Interviewer: The target is the death-on-curing protein from Pseudomonadota: MPRDYLTVADVLGMHIVLMQRYGGAGGVRDPGALEAALFRPQTGYYADIIAEAAALLESLAINHPFVDGNKRIAFAAADVFLRINGWCLKRPSMVIHKEMLQLFETGTFDIAHIEPWLREFAMTQE

The starting minibinder is: DDDEIIYVLDVKDDDGNEIRVRARLRDIRRLSPNRIRLSFTYRDDDGELQFLVVILERDGDKWEIVQSIII

The two are predicted to dock like this:
């Protein structure tokens, strides 16, 4: 089946929910940055779905399309993207979030480090 | 629009439990002639807003929920 990619509407809806749950200001800071982040996985450049998820995660977190919650939405979007395409992340979300923050702290939050990291625990759904 | 339709849906939560939600439709995406993805928001029993993705697949004359994702 063709790959199912998230839309702006999907990500906007998820972001509203995440800001109400975790706190933070709502709103889009840069709509073009949001569109660019969602398009990047669709360019045909990436070898497989895990590379696409890594690109999505990197782009949402780095492009900073929202006023707040860019790291939280980046993870949620990558997670949902994998799940709607028959994959899942087999690691507790709190652990993944902590590891993601460590990539930022060590200056290694880029696709070259994110992709192999996701491959450690991404698997097809049963 | 303040006249949004409320959908009553039976979906599975992250633990596999069947739950009934009153959801507002946010987006419709036709993936193929036999496959549609819907996005909703709803408020849980504690009043907290949740995001729900539902994938419908047609089998013959019927549409069935084949996946639900709650964020």
């Amino acid at each position: 089946m063709p790959r199912d990619y998230l839309t702006v509407a999907d990500v906007l809806g998820m972001h509203i929910v995440l800001m109400q749950r975790y706190g933070g200001a709502g709103g889009v800071r840069d709509p073009g940055a949001l569109e660019a982040a969602l398009f990047r996985p669709q360019t045909g450049y990436y070898a497989d779905i895990i590379a696409e998820a890594a690109a999505l995660l990197e782009s949402l977190a780095i492009n900073h399309p929202f006023v707040d919650g860019n790291k939280r939405i980046a993870f949620a979007a990558a997670d949902v993207f994998l799940r709607i395409n028959g994959w899942c992340l087999k690691r507790p979300s709190m652990v993944i979030h902590k590891e993601m923050l460590q990539l930022f702290e060590t200056g290694t939050f880029d696709i070259a480090h994110i992709e192999p990291w996701l491959r450690e625990f991404a698997m097809t759904q049963e | 629009d303040d006249d949004e339709i409320i959908y009553v849906l039976d979906v599975k939560d992250d633990d596999g439990n069947e739950i009934r939600v009153r959801a507002r439709l946010r987006d419709i995406r036709r993936l193929s002639p036999n496959r549609i993805r819907l996005s909703f928001t709803y408020r849980d029993d504690d009043g907290e807003l949740q995001f729900l993705v539902v994938i419908l697949e047609r089998d013959g004359d019927k549409w069935e929920i084949v996946q639900s994702i709650i964020i």

Designer: Every structure and outcome here is a computed prediction, and none is a measurement of binding.

Interviewer: The first trial swaps R to K at position 43 of the binder, where arginine only grazes the target's Q20. What happens?

Designer: The prediction hardly moves. Lysine makes no lasting contact, and there was probably little to lose. The starting design remains the current lead.

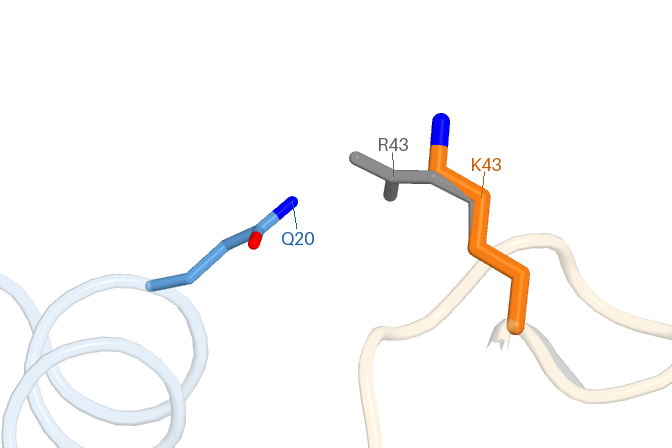
R to K at position 43 near the target's Q20, with the old side chain gray, the new one orange and target residues blue. The close-ups each come from a single predicted structure, whose polar contacts are dashed; the text follows the consensus of the predictions, so the two can differ.

Interviewer: What about L to Q at position 49? Leucine rests against the target's V17 and Q20.

Designer: That is expected to hurt badly. Glutamine keeps Q20 but loses V17, and the binder's I55 leaves the target's I84. A polar amide is probably a poor partner for a greasy valine.

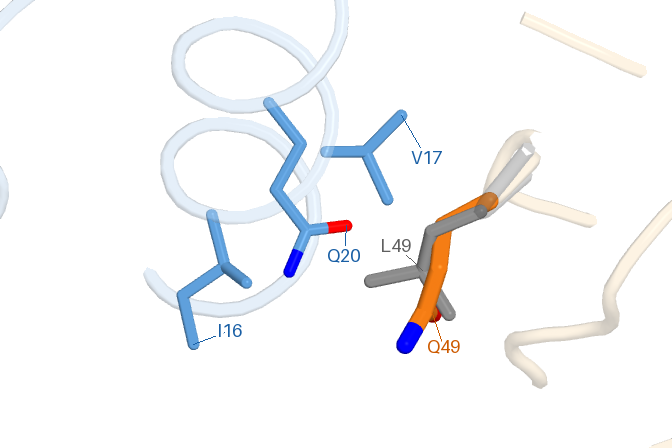
L to Q at position 49, with the target's I16, V17 and Q20.

Interviewer: Next is R to V at position 35, which lies against the target's M1.

Designer: It underperforms in silico. Valine seems too short to reach M1. The binder's R37 and I55 also lose the target's I84, though its R29 gains a hydrogen bond to the backbone of target Y5.

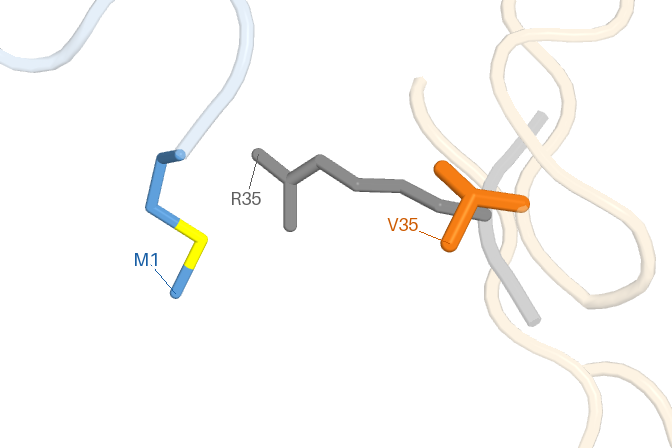
R to V at position 35, with the target's M1.

Interviewer: And I to L at position 69, where isoleucine touches the target's R83 and I84?

Designer: It underperforms by a wide margin in silico. Leucine holds R83 but loses I84. The two side chains are equally large and both hydrophobic, so the branching pattern probably matters.

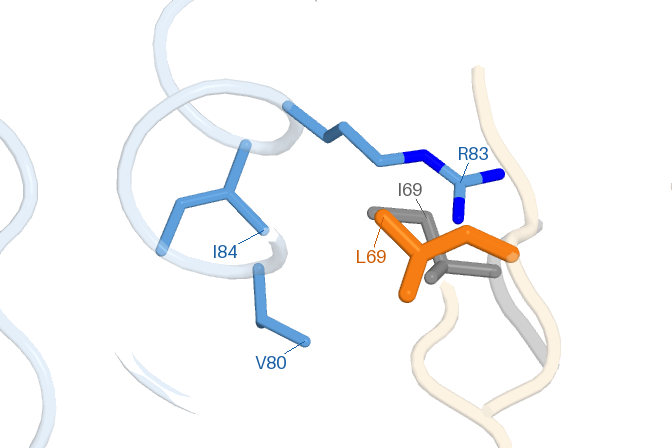
I to L at position 69, with the target's V80, R83 and I84.

Interviewer: Now D to N at position 27. Aspartate hydrogen-bonds to the target's T7, touches A9 and sits near D10.

Designer: This swap is expected to help, and it becomes the current lead. Asparagine keeps both contacts and adds a hydrogen bond to D10. A neutral amide of similar shape likely turns repulsion between negative charges into a favorable pairing.

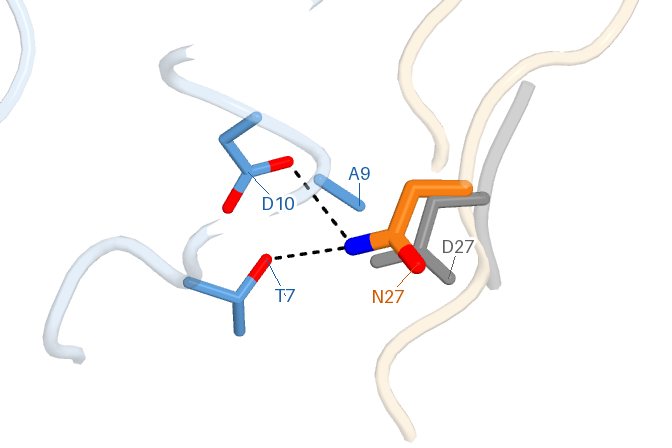
D to N at position 27, with the target's T7, A9 and D10.

Interviewer: On that design, how does R to N at position 43 fare, beside the target's Q20?

Designer: It comes out level in silico. Asparagine finds no stable partner. A salt bridge appears between the binder's D14 and the target's R83, without evident benefit.

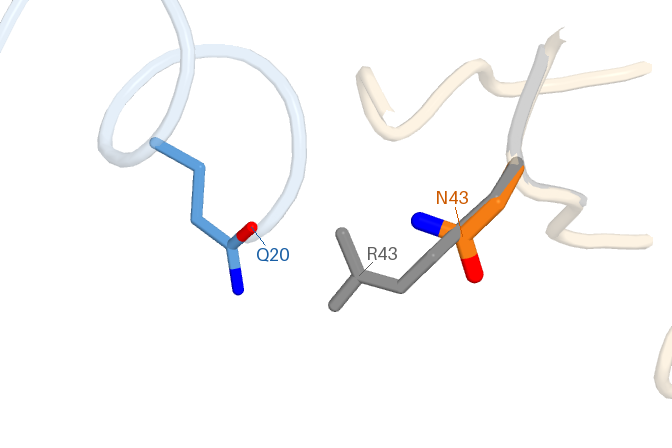
R to N at position 43, with the target's Q20.

Interviewer: And R to A at position 43, trimming the side chain that brushes the target's Q20?

Designer: Again, no real change is predicted. Alanine stays clear of the target, and small contact gains elsewhere make no difference. Neither length nor charge seems important here, and the current lead stands.

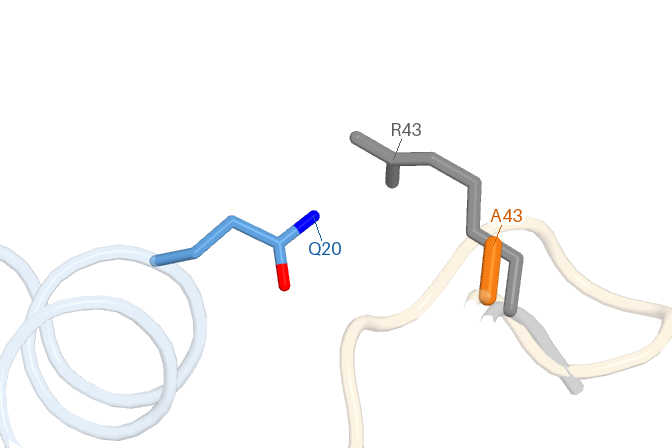
R to A at position 43, with the target's Q20.

Interviewer: Take L to A at position 31. Leucine leans on the target's D4.

Designer: Expect it to hurt a great deal. Alanine loses the contact, and the binder is modelled in a different orientation. Leucine's bulk may help seat this strand.

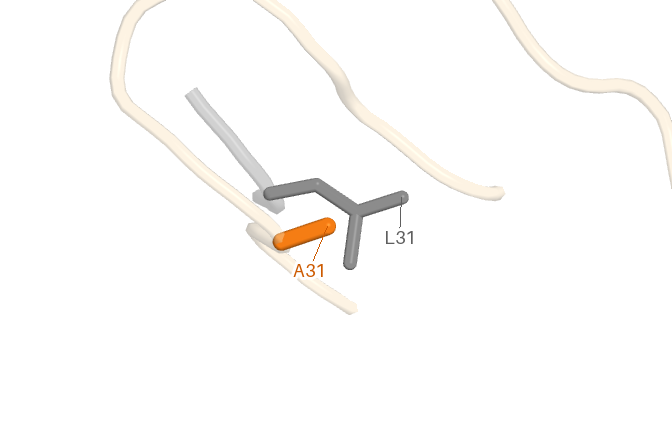
L to A at position 31, with the earlier binder overlaid on the variant.

Interviewer: Now a combination: R to N at position 37, R to H at position 43 and F to W at position 51. R37 forms salt bridges with the target's D4 and D10, hydrogen-bonds to Y5's backbone and touches I84. R43 skims Q20, while F51 covers D10, G13, M14 and V17.

Designer: Together they underperform severely in silico. The binder's N37 retains just a hydrogen bond to the target's D4, H43 has no partner, and W51 keeps phenylalanine's contacts. Losing the arginine's network is a plausible cause, but this trial cannot separate the swaps.

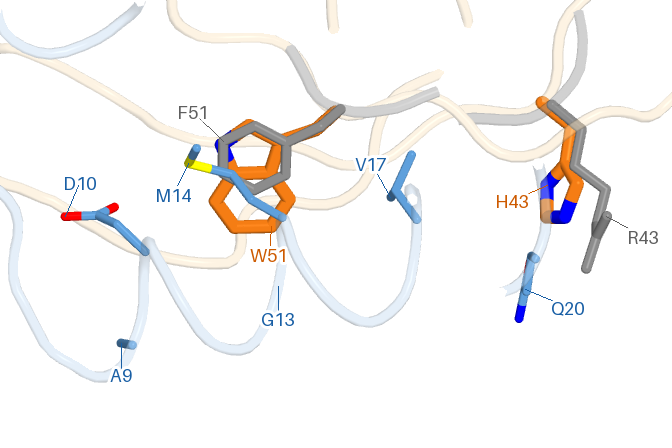
F to W at position 51 and R to H at position 43, with the target's A9, D10, G13, M14, V17 and Q20.

Interviewer: What about R to K at position 37, T to I at position 41 and L to N at position 49? R37 bridges the target's D4 and D10, T41 is at the edge of V17, and L49 meets V17 and Q20.

Designer: The set is expected to hurt greatly. The binder shifts to another placement, where none of the new residues holds the target. No single swap can be blamed from this alone.

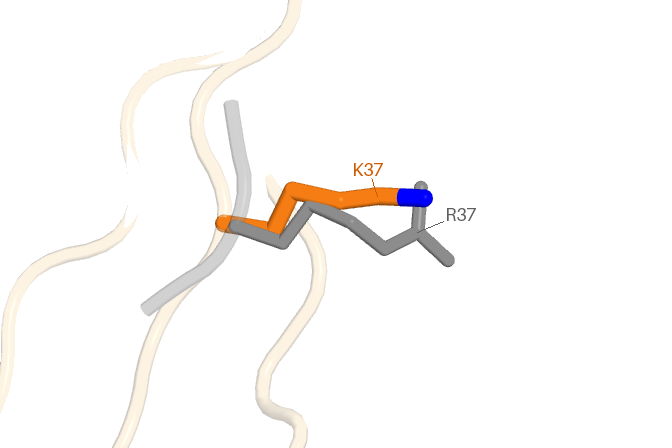
R to K at position 37, with the earlier binder overlaid on the variant.

Interviewer: Then come R to I at position 35, Q to E at position 50 and I to E at position 55. R35 touches the target's M1, Q50 hydrogen-bonds to R21, and I55 contacts I84.

Designer: This variant underperforms heavily in silico, and its placement is too uncertain to read contacts from. Shortening residue 35 or putting a charge beside the target's hydrophobic I84 could each contribute.

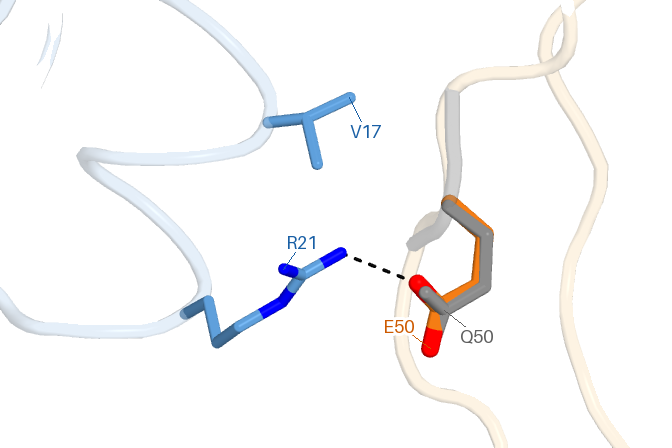
Q to E at position 50, with the target's V17 and R21.

Interviewer: How about I to Y at position 71? Isoleucine nestles against the target's M14 and V80, and its backbone hydrogen-bonds to R21.

Designer: The swap is expected to hurt considerably. Tyrosine keeps V80 and reaches A76 and D79, but loses M14 and the R21 bond. The binder's I55 also leaves the target's I84. The ring may be too bulky for isoleucine's spot.

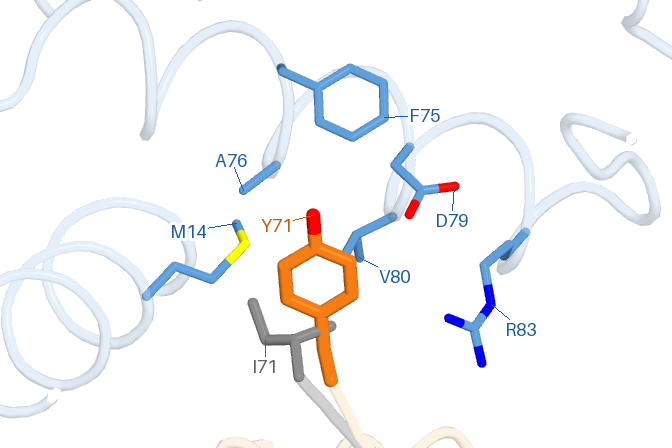
I to Y at position 71, with the target's M14, F75, A76, D79, V80 and R83.

Interviewer: And R to K at position 37 alone, where arginine engages the target's D4, Y5, D10 and I84?

Designer: It underperforms drastically in silico, with no reliable placement. Positive charge alone appears insufficient: arginine's broad, flat end can bond to several partners in a way lysine's tip probably cannot. This swap could account for the earlier combination that included it.

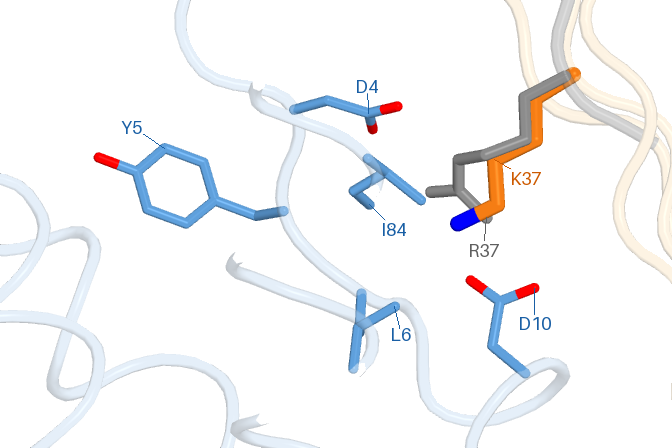
R to K at position 37, overlaid on the earlier design's pose, with the target's D4, Y5, L6, D10 and I84.

Interviewer: What of Q to E at position 50 alone? Glutamine hydrogen-bonds to the target's R21.

Designer: It roughly ties the current lead in silico and is not kept. Glutamate forms a salt bridge with R21, perhaps worth little if water competes for it. That points to the swaps at 35 and 55 in the earlier combination.

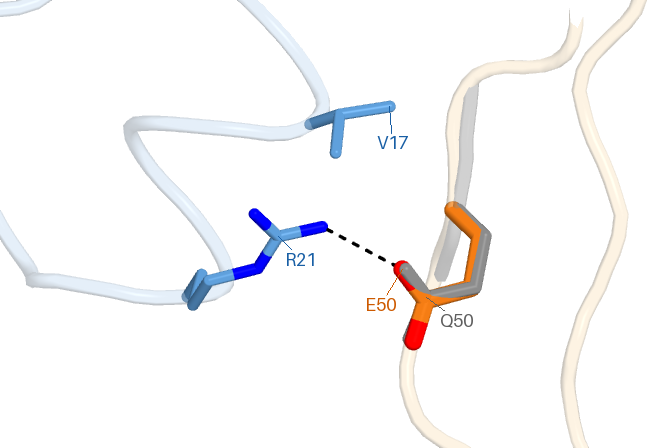
Q to E at position 50, with the target's V17 and R21.

Interviewer: Next, L to V at position 49, against the target's V17 and Q20.

Designer: That is expected to hurt. Valine touches only Q20. It is hydrophobic, but apparently too short to reach V17.

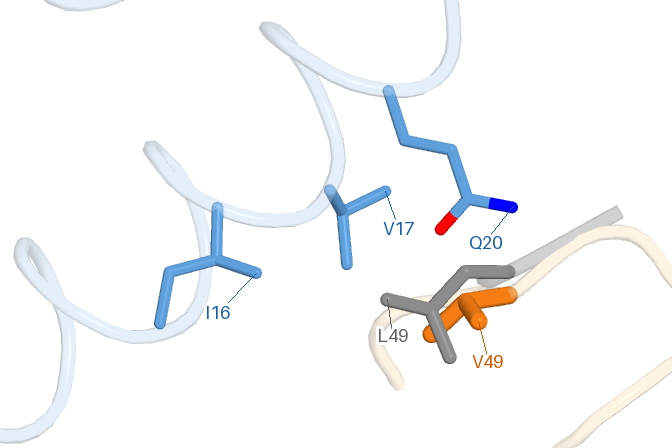
L to V at position 49, with the target's I16, V17 and Q20.

Interviewer: And N to R at position 17 of the binder, which has no regular contact with the target?

Designer: The predicted effect is negligible. Arginine makes no contact either, presumably being too far away.

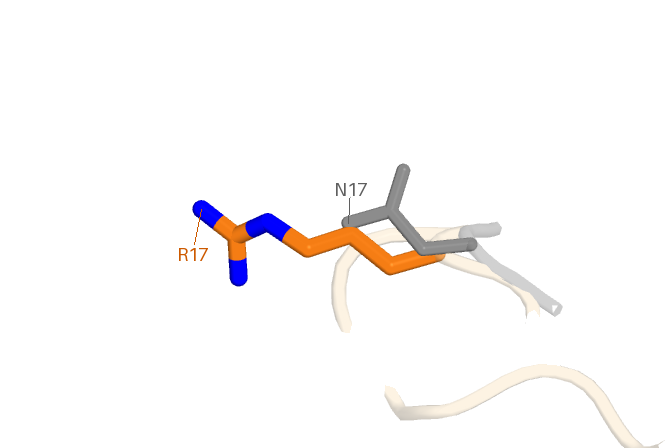
N to R at position 17 of the binder.

Interviewer: What does L to H at position 49 do, replacing the leucine on the target's V17 and Q20?

Designer: It underperforms in silico. Histidine touches and hydrogen-bonds to Q20, and its backbone bonds to R21, but V17 is lost. Every single swap tried here gives up V17, suggesting that this hydrophobic contact matters more than added polar bonds.

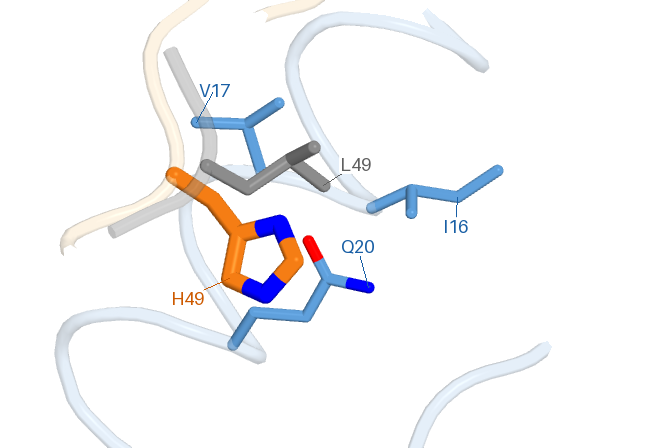
L to H at position 49, with the target's I16, V17 and Q20.

Interviewer: Consider R to Q at position 26, R to K at position 29 and Q to K at position 50. R26 brushes the target's A9, R29 pairs with D4 and touches T7, and Q50 hydrogen-bonds to R21.

Designer: The combination outperforms in silico and becomes the current lead. The binder's Q26 settles against the target's G13, and K29 keeps the D4 salt bridge while bonding to Y5's backbone. K50 puts a positive charge near the target's R21, normally unfavorable, but the binder's E48 and L49 backbone now engage that arginine. The credit cannot be assigned to one swap.

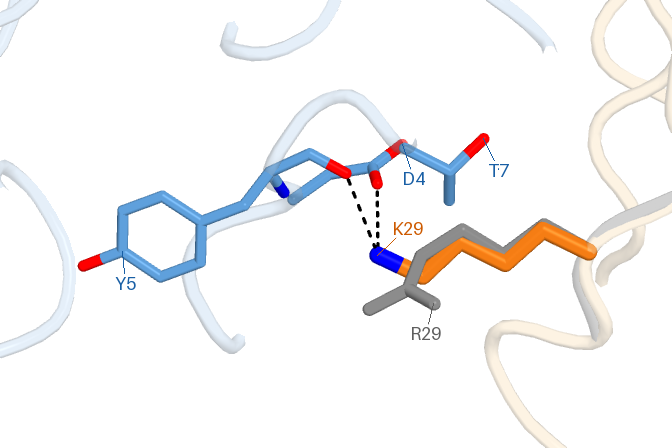
R to K at position 29, with the target's D4, Y5 and T7.

Interviewer: And going back, K to R at position 29, where lysine holds the target's D4 and Y5?

Designer: Little changes in silico, so lysine stays. Arginine trades those bonds for contact with T7. The previous gain therefore probably owes more to position 26, position 50 or both.

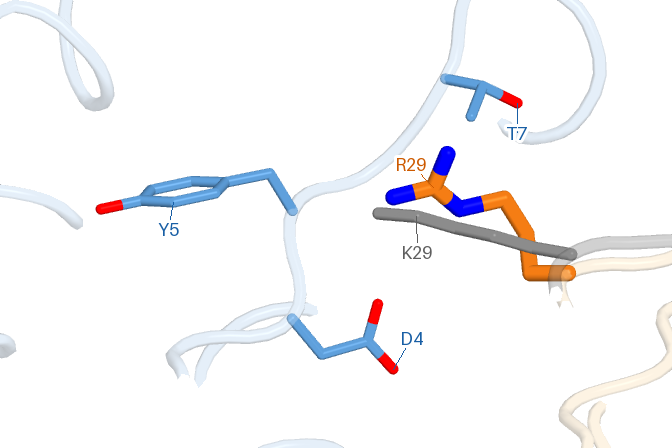
K to R at position 29, with the target's D4, Y5 and T7.

Interviewer: Which design comes out best overall?

Designer: The one carrying Q26, N27, K29 and K50. It far outperforms the start in silico, with a confidently predicted interface: DDDEIIYVLDVKDDDGNEIRVRARLQNIKRLSPNRIRLSFTYRDDDGELKFLVVILERDGDKWEIVQSIII

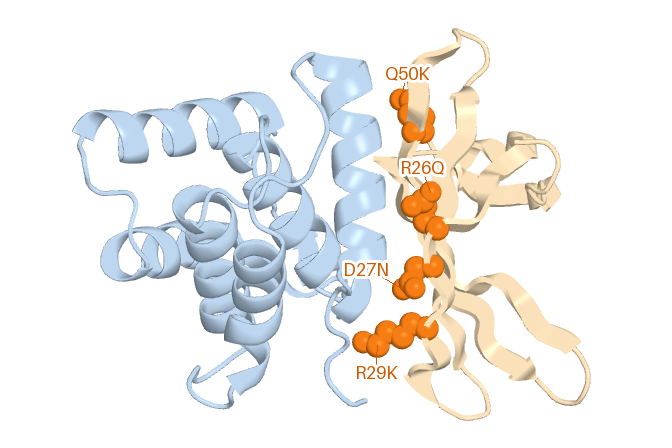
The final complex, with the target pale blue, the binder pale orange and side chains that differ from the start as orange spheres.

Interviewer: What does this target want from a binder?

Designer: Against the target's acidic D4 and D10, the predictions favor arginine at binder position 37 and a neutral hydrogen-bonding amide at 27. They favor closely fitted hydrophobic side chains around it: leucine at 31 against the target's D4, leucine at 49 reaching V17, isoleucine at 69 on I84, and isoleucine at 71 on M14 and V80. The binder's F51 also covers the target's helix, though it is never swapped alone, and arginine beats valine at 35, beside the target's M1.

Binder positions 17 and 43 look tolerant, 29 takes either lysine or arginine, and 50 accepts several polar residues. The predictions argue against a negative charge at 27, shorter or polar replacements at 49, and a bulky ring at 71. They also warn against assuming that similar residues are interchangeable, as with lysine at 37 or leucine at 69.